Client: A helical glutamate, touched by both chains of my antibody Fv, marks the site on this probable nicotinate-nucleotide adenylyltransferase.

The target is: MTKRIGIFGGTFDPPHLMHLLIAEEALEACELDQVWFLPSYQPPHVQGKKAHTSAEQRAKMVQLAIESNDRFAVNFAEIERKGKSYTVDTFRELKEMYPDDHFYFILGADMVDDLPTWHQIEELCKLTSFIAFKRPGYPESHPDIADVRYIDMPKVDLSSSFLRERLKLGRSCRYFLSDAVINYIKERRLYED

My starting design is: VH: QVQLQQSGPELVKPGASVKISCKASGYTFTQSVINWVKQRPGQGLEWIGRIVPENGVTNYSEKFKGKATLTADKSSSTAYMHLSSLTSVDSAVYFCARINVLLSISSALDYWGQGTSVTVSS VL: DILLTQSPAILSVSPGERVSLSCRASQSIENYLHWYQQRTNGSPRPLIKYATQLLSGIPSRFSGSGSGTDFTLNINSVESEDIADYFCQQTYQLPSTFGAGTKLELK

Predicted starting complex, target first:
């Protein structure tokens, strides 16, 4: 049976409400069967920036965040390979395993203008379609090489950085994070520095 | 505990066929790609092919096309390899082994069955 | 098909010695090289994935190095339980292939 599968890449440090809302809106608006969260091994694009938790801890938090939704899953390929990992490599493997399924890469509107610069973007566009979630301050871009469908999101200014500061200060993150993620953070004493 | 339990030894005549089973337990069967590997006595390992149980997609080494047929039964969590038209060169131990699909398909084979000995004798 | 050449075919050692096993690919396979151990009458078990990553539960005396075409499995101080056959495998492209193996034996 052919499936329509969204692939949602990110650092997820920690995974939070807006990540779950983006995935759910992609399911509904684009009629996807599933969304697979794809935690990165290292944070993208920022020299000197590093995640506050290990890749394994971030993947575990995503698993906890999505465990009540059987239409969400976690894919560990980028974490397992380590080192350099390009999006096109992930999609080649996915099409090798699931040649009849259709893949949709989910990204923020802020990343769409950069698509033409991605490694082997021409091949990537043959392997996946693109879903962009709208962000305040970023106009809808439609680069010639990629078919990008935009989805609307509730306008909530929530970021992992905001939540990491709340956790450092010992403030409540209830309703920003799932209870399972909060409990994991407490048990492992994450974000206390 | 992840386990791959293979069917028992086969002693068969030339020209016969055998079907080897590989029953998975301790994990969700469709979250794997099942690979099959041949080992003749005193020799190395030969990759035969693989199957994705979720959708039945297979890949074979060219050497084993027409010799091996891979199938999977999701309801019994069992992968199968059918070997046809057996000759003495088919006498070997045959292993099933898996890759977790939540990892890269290019990862190592993390769990192996115990092996099934096939002996072809006249 | 990508040919993997392992050398030596047989390596005789005493306990405590440091050994290096070679696997050479006929073309670049980047880091898509995995190492397996197979004891007599046993199934193969993975030791190293992606050339250098030690699997959980494998003793730290094992290590892997290399990329491209030349790969090495090292055993820092051989123990009697390390007596086995060792195989490399590439997963860079189909068909996946194995080396012919190195037999590690006691002197």

Consultant: That glutamate is E80. Target residues carry no prefix, H: and L: mark the heavy and light chains, and numbering runs sequentially along each chain. Every structure and effect on binding here is predicted, not measured.

Client: The first round is L:Y50Q. The tyrosine hydrogen-bonds to E80 and lies against E80 and R81. Does the edit weaken or strengthen binding?

Consultant: It weakens predicted binding greatly, so the baseline, our best design so far, stands. No reliable complex emerges. Glutamine can hydrogen-bond, but probably cannot replace the ring's broad packing surface.

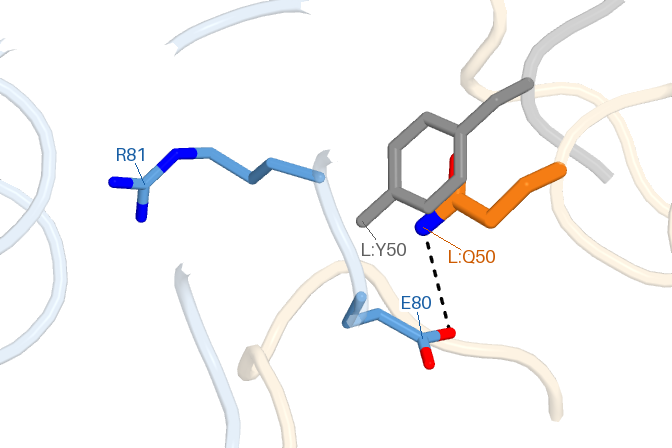
L:Y50Q beside E80 and R81, with the old side chain gray, the new one orange and target residues blue. Here and below, any dashes link polar atoms that lie close in one sampled model; the text follows the consensus of the predictions, so the two can differ.

Client: Should I expect H:V52L, H:D110E and L:E30S to boost binding? The valine grazes M97 and Y98; the others make no lasting contact.

Consultant: No, expect a decline. Leucine rests more fully on M97 and Y98, but the H:E54 salt bridge to K3, H:V101 packing against M97 and the H:S104 backbone bond to E80 disappear. Extra bulk may shift the interface, though the edits aren't separated.

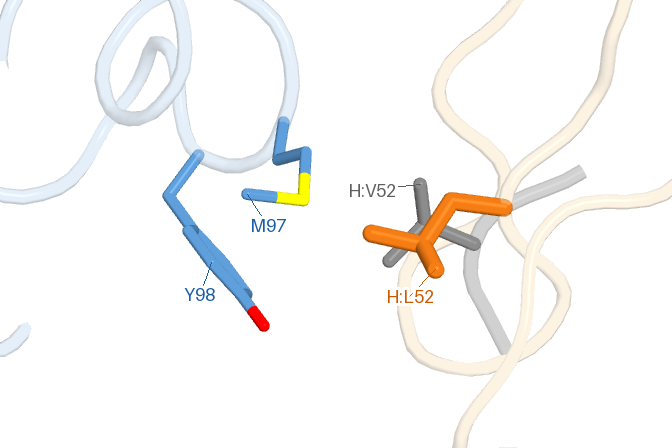
H:V52L beside M97 and Y98.

Client: Is H:V52I with H:S104D and L:Y50R an improvement? Besides that valine and tyrosine, it replaces a serine that touches A77, hydrogen-bonds to E93 and reaches E80 through its backbone.

Consultant: No, it's a large predicted step backward, with no dependable placement. Aspartate between two glutamates may be repelled, and the tyrosine ring is gone again.

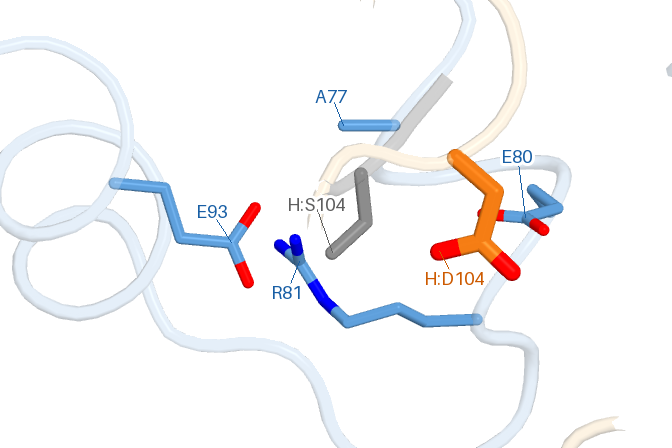
H:S104D, overlaid on the earlier pose, near A77, E80, R81 and E93.

Client: Does H:S104T alone, in that spot between E80 and E93, weaken or strengthen binding?

Consultant: It weakens it sharply in the prediction, leaving the docking uncertain. Threonine keeps the hydroxyl, so I suspect there is no room for its extra methyl.

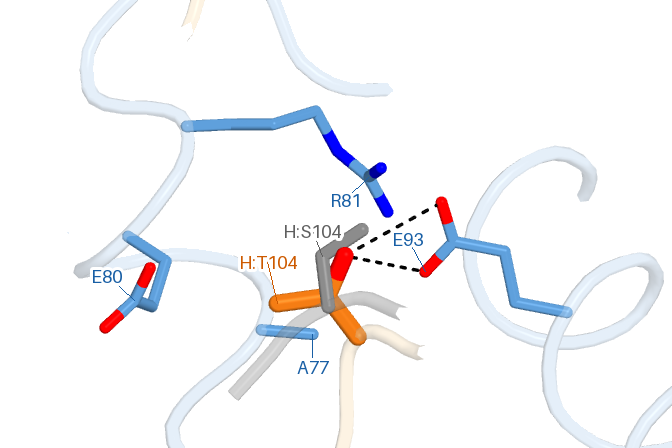
H:S104T among A77, E80, R81 and E93.

Client: L:K49, a framework residue, lies against E80 and forms a salt bridge with it. Should I expect a boost from L:K49Y?

Consultant: No, expect a steep decline. The new contacts can't be trusted, but a neutral, bulky ring is probably a poor substitute for a flexible positive partner to E80.

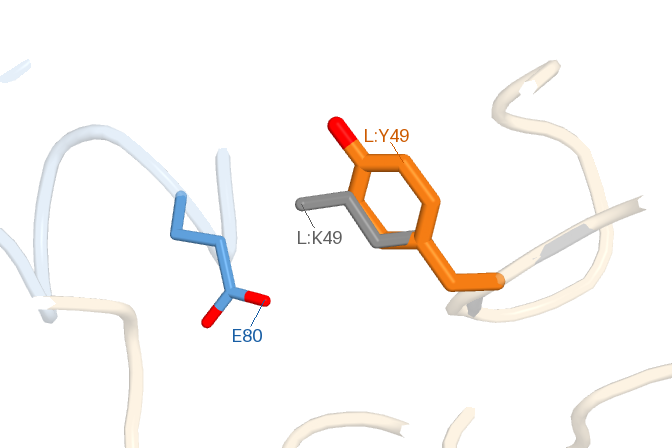
L:K49Y, overlaid on the earlier pose, beside E80.

Client: This round combines H:L102V, H:I105L and L:K49N. The leucine touches F76 and pairs backbones with it, the isoleucine rests on E93 and M97, and the lysine bridges to E80. Is it an improvement?

Consultant: No, it's predicted to be far worse, with no convincing binding mode. Losing the lysine's charge again is a plausible cause, but either reshaped hydrophobic side chain could contribute.

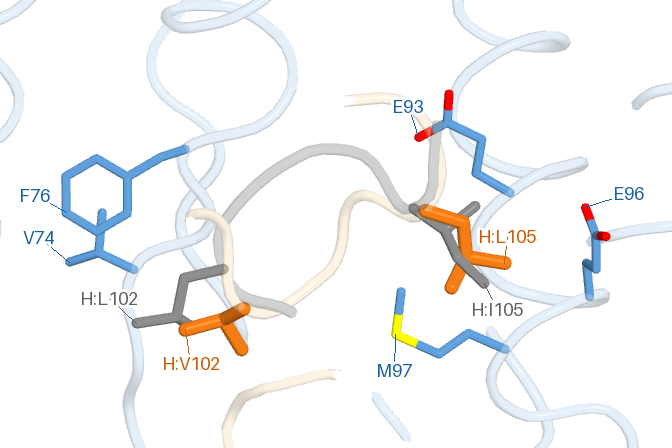
H:I105L and H:L102V with V74, F76, E93, E96 and M97.

Client: What about H:L103E, H:S104K and H:S106A? The leucine contacts E80, H:S104 bonds to E80 and E93, and H:S106 just brushes E93. Weaker or stronger?

Consultant: Much weaker, as modelled, and the antibody finds no clear position. Glutamate may repel E80, and lysine may be too large for the serine's space despite its suitable charge.

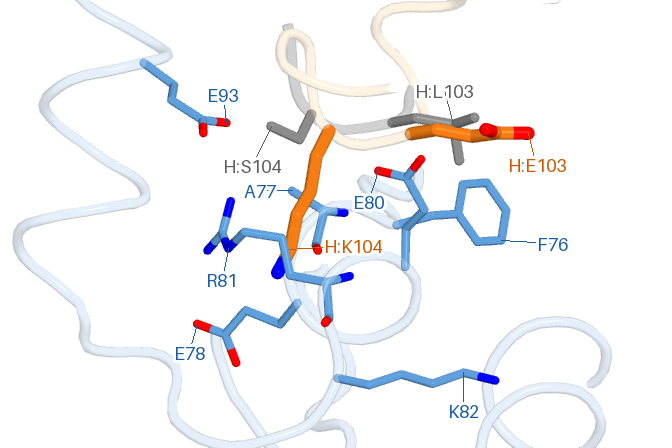
H:S104K and H:L103E, overlaid on the earlier pose, near F76, A77, E80 and E93.

Client: Should I expect H:I105R to boost binding, given that the isoleucine sits against E93 and M97?

Consultant: No, expect a large decline. There is no trustworthy structure to inspect, but this position probably needs compact hydrophobic packing, even with acids nearby.

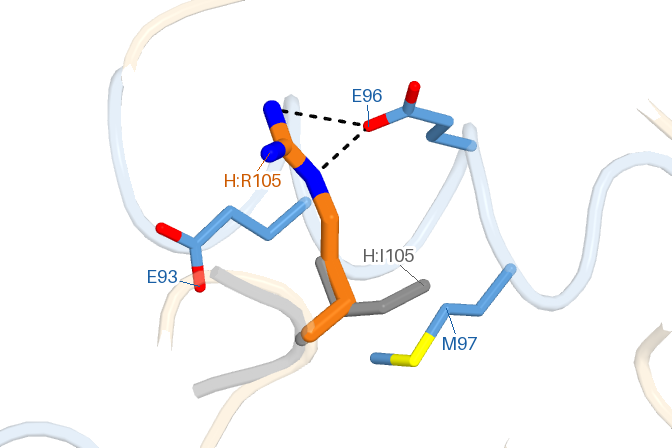
H:I105R beside E93, E96 and M97.

Client: Is H:L102Y, replacing the leucine against F76, an improvement over the baseline?

Consultant: Yes, a predicted improvement, and it becomes the baseline. Tyrosine keeps the backbone hydrogen bond to F76 while lying against W36, A73 and V74, and H:V52 now settles on Y98. The larger ring appears to reach a hydrophobic patch that leucine misses.

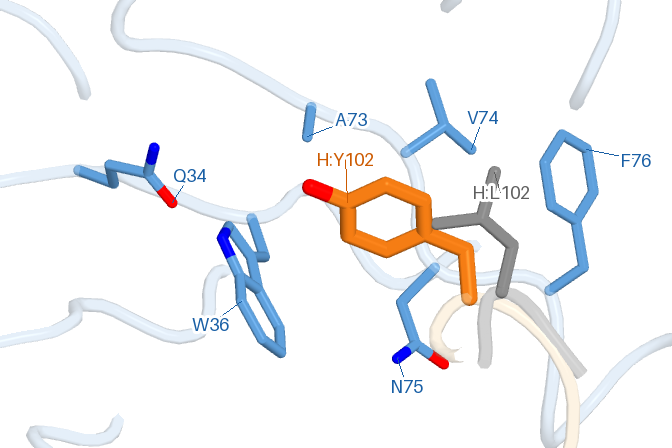
H:L102Y with W36, A73, V74 and F76.

Client: Do H:L103F, H:S106R and L:N31E weaken or strengthen binding? The leucine now touches F76 and E80, the serine skims E93, and the asparagine skims R81.

Consultant: They strengthen predicted binding, and all three join the baseline. Phenylalanine keeps both of leucine's partners, arginine forms salt bridges with E93 and E96, and glutamate forms one with R81. Matching charges where contact was faint probably helps, though no single edit can take the credit.

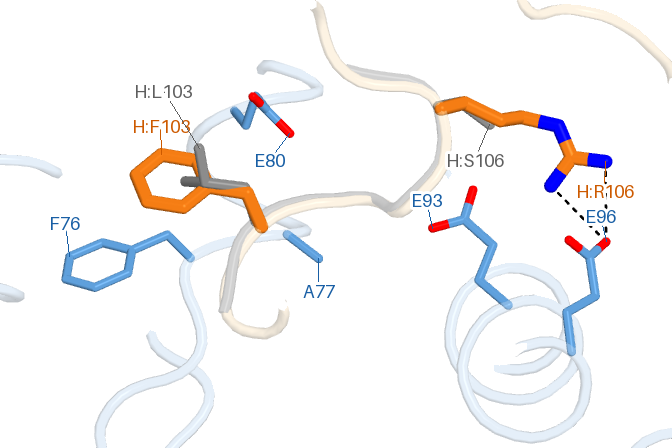
H:L103F and H:S106R with F76, E80, E93 and E96.

Client: L:Q93 has no stable contact with the target. Should I expect a boost from L:Q93I?

Consultant: No, expect essentially no change, so the baseline stays. Isoleucine makes no lasting contact either, presumably because it is too far away.

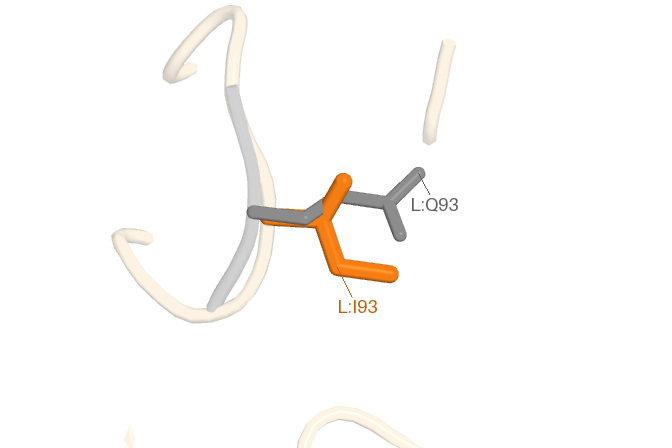
L:Q93I, with no target residue close enough to draw.

Client: Is H:N55G with H:Y102R and H:F103S an improvement? The asparagine hydrogen-bonds to the M97 backbone, the tyrosine covers W36 and A73, and the phenylalanine covers F76 and E80.

Consultant: No, it's a big step backward in the prediction. Glycine loses the bond to M97. Arginine touches F76 and keeps the backbone pairing but leaves W36 and A73, while serine only grazes N75, A77 and E80. The combined losses likely explain the drop.

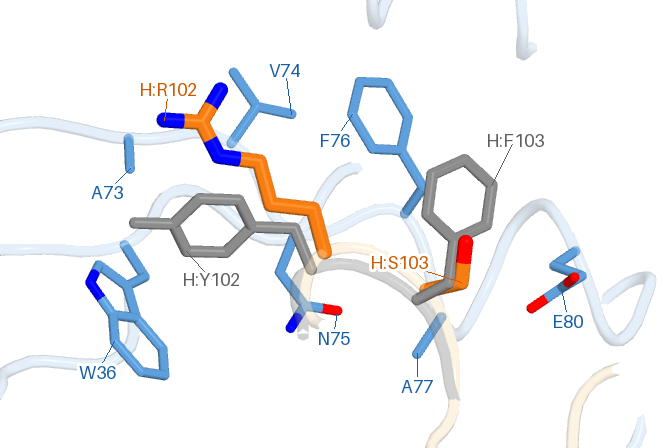
H:Y102R and H:F103S near W36, A73, F76 and E80.

Client: Does H:Y102F, at that ring against W36 and A73, weaken or strengthen binding?

Consultant: Neither; predicted binding is about steady, and the baseline keeps tyrosine. Phenylalanine contacts W36, A73, V74 and N75 and retains the backbone bond to F76. That suggests the ring matters more than the hydroxyl.

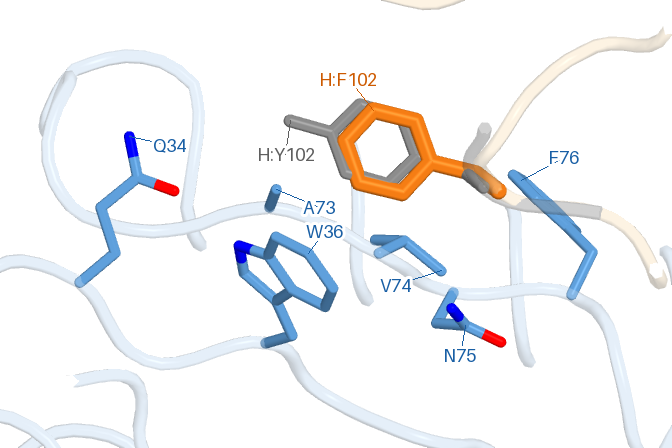
H:Y102F with W36, A73, V74, N75 and F76.

Client: H:V33 rests on M97. Should I expect H:V33Y to boost binding?

Consultant: No, expect a severe decline, with no well-defined complex. Tyrosine probably overfills a space that suits valine.

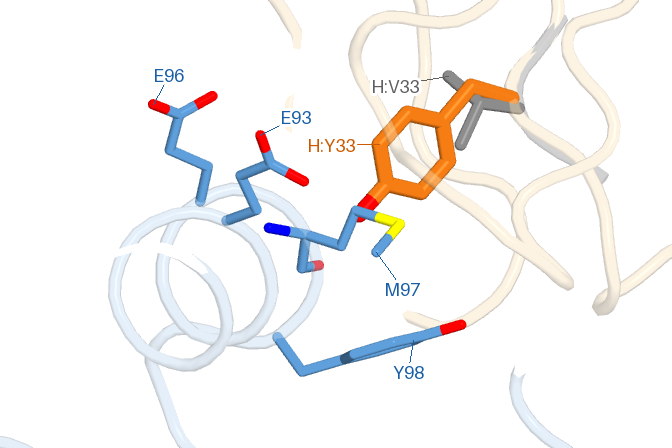
H:V33Y, overlaid on the earlier pose, near E93, E96, M97 and Y98.

Client: Is H:I99L with L:Y50F and L:Q93I an improvement? Only the tyrosine has steady contacts, touching E80 and R81 and hydrogen-bonding to E80.

Consultant: Yes, a predicted improvement, and all three carry forward. Phenylalanine stays against E80 without the hydrogen bond or the R81 contact. H:I105 gains contact with E96, while H:V52 loses its packing on M97 and H:R106 its bridge to E93. These shifts don't clearly explain the gain. L:Q93I alone is neutral, and the other two aren't separated. Set beside L:Y50Q, though, the result suggests the ring is what this position needs.

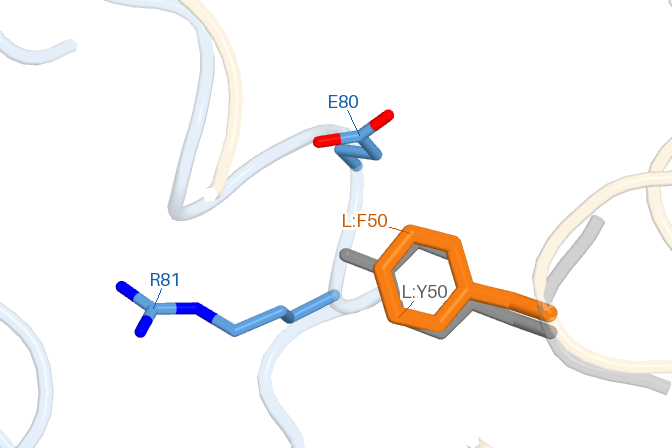
L:Y50F beside E80 and R81.

Client: Which design is best overall?

Consultant: That one, predicted to bind far better than the start. It carries H:I99L, H:L102Y, H:L103F, H:S106R, L:N31E, L:Y50F and L:Q93I.

Its sequence is: VH: QVQLQQSGPELVKPGASVKISCKASGYTFTQSVINWVKQRPGQGLEWIGRIVPENGVTNYSEKFKGKATLTADKSSSTAYMHLSSLTSVDSAVYFCARLNVYFSIRSALDYWGQGTSVTVSS VL: DILLTQSPAILSVSPGERVSLSCRASQSIEEYLHWYQQRTNGSPRPLIKFATQLLSGIPSRFSGSGSGTDFTLNINSVESEDIADYFCQQTYILPSTFGAGTKLELK

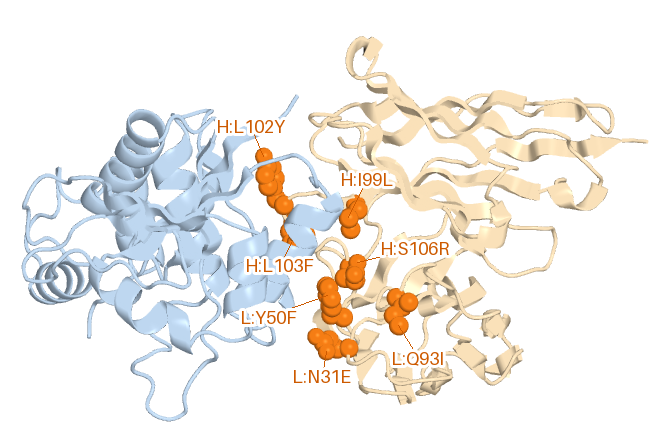
The final complex, with the target pale blue, the binder pale orange and side chains that differ from the start as orange spheres.

Client: So what does this target want from a binder?

Consultant: The predictions favor surrounding E80 with a positive charge at L:49, an aromatic ring at L:50, and hydrogen bonds from H:S107 and the H:S104 backbone. They favor an aromatic at H:102 over W36 and A73, its backbone paired with F76, and a large hydrophobic residue at H:103. Around M97, the best design keeps the compact H:V33, H:V101 and H:I105, plus the H:N55 hydrogen bond. Opposite charges complete the modelled interface, with H:R50 and H:R106 facing E96 and H:E54 facing K3.

The predictions argue against enlarging H:S104, putting bulk at H:33 or arginine at H:105, and removing the L:49 charge or the L:50 ring. Although the site is acidic, added positive charge seems to suit it only where there is room and the packing survives.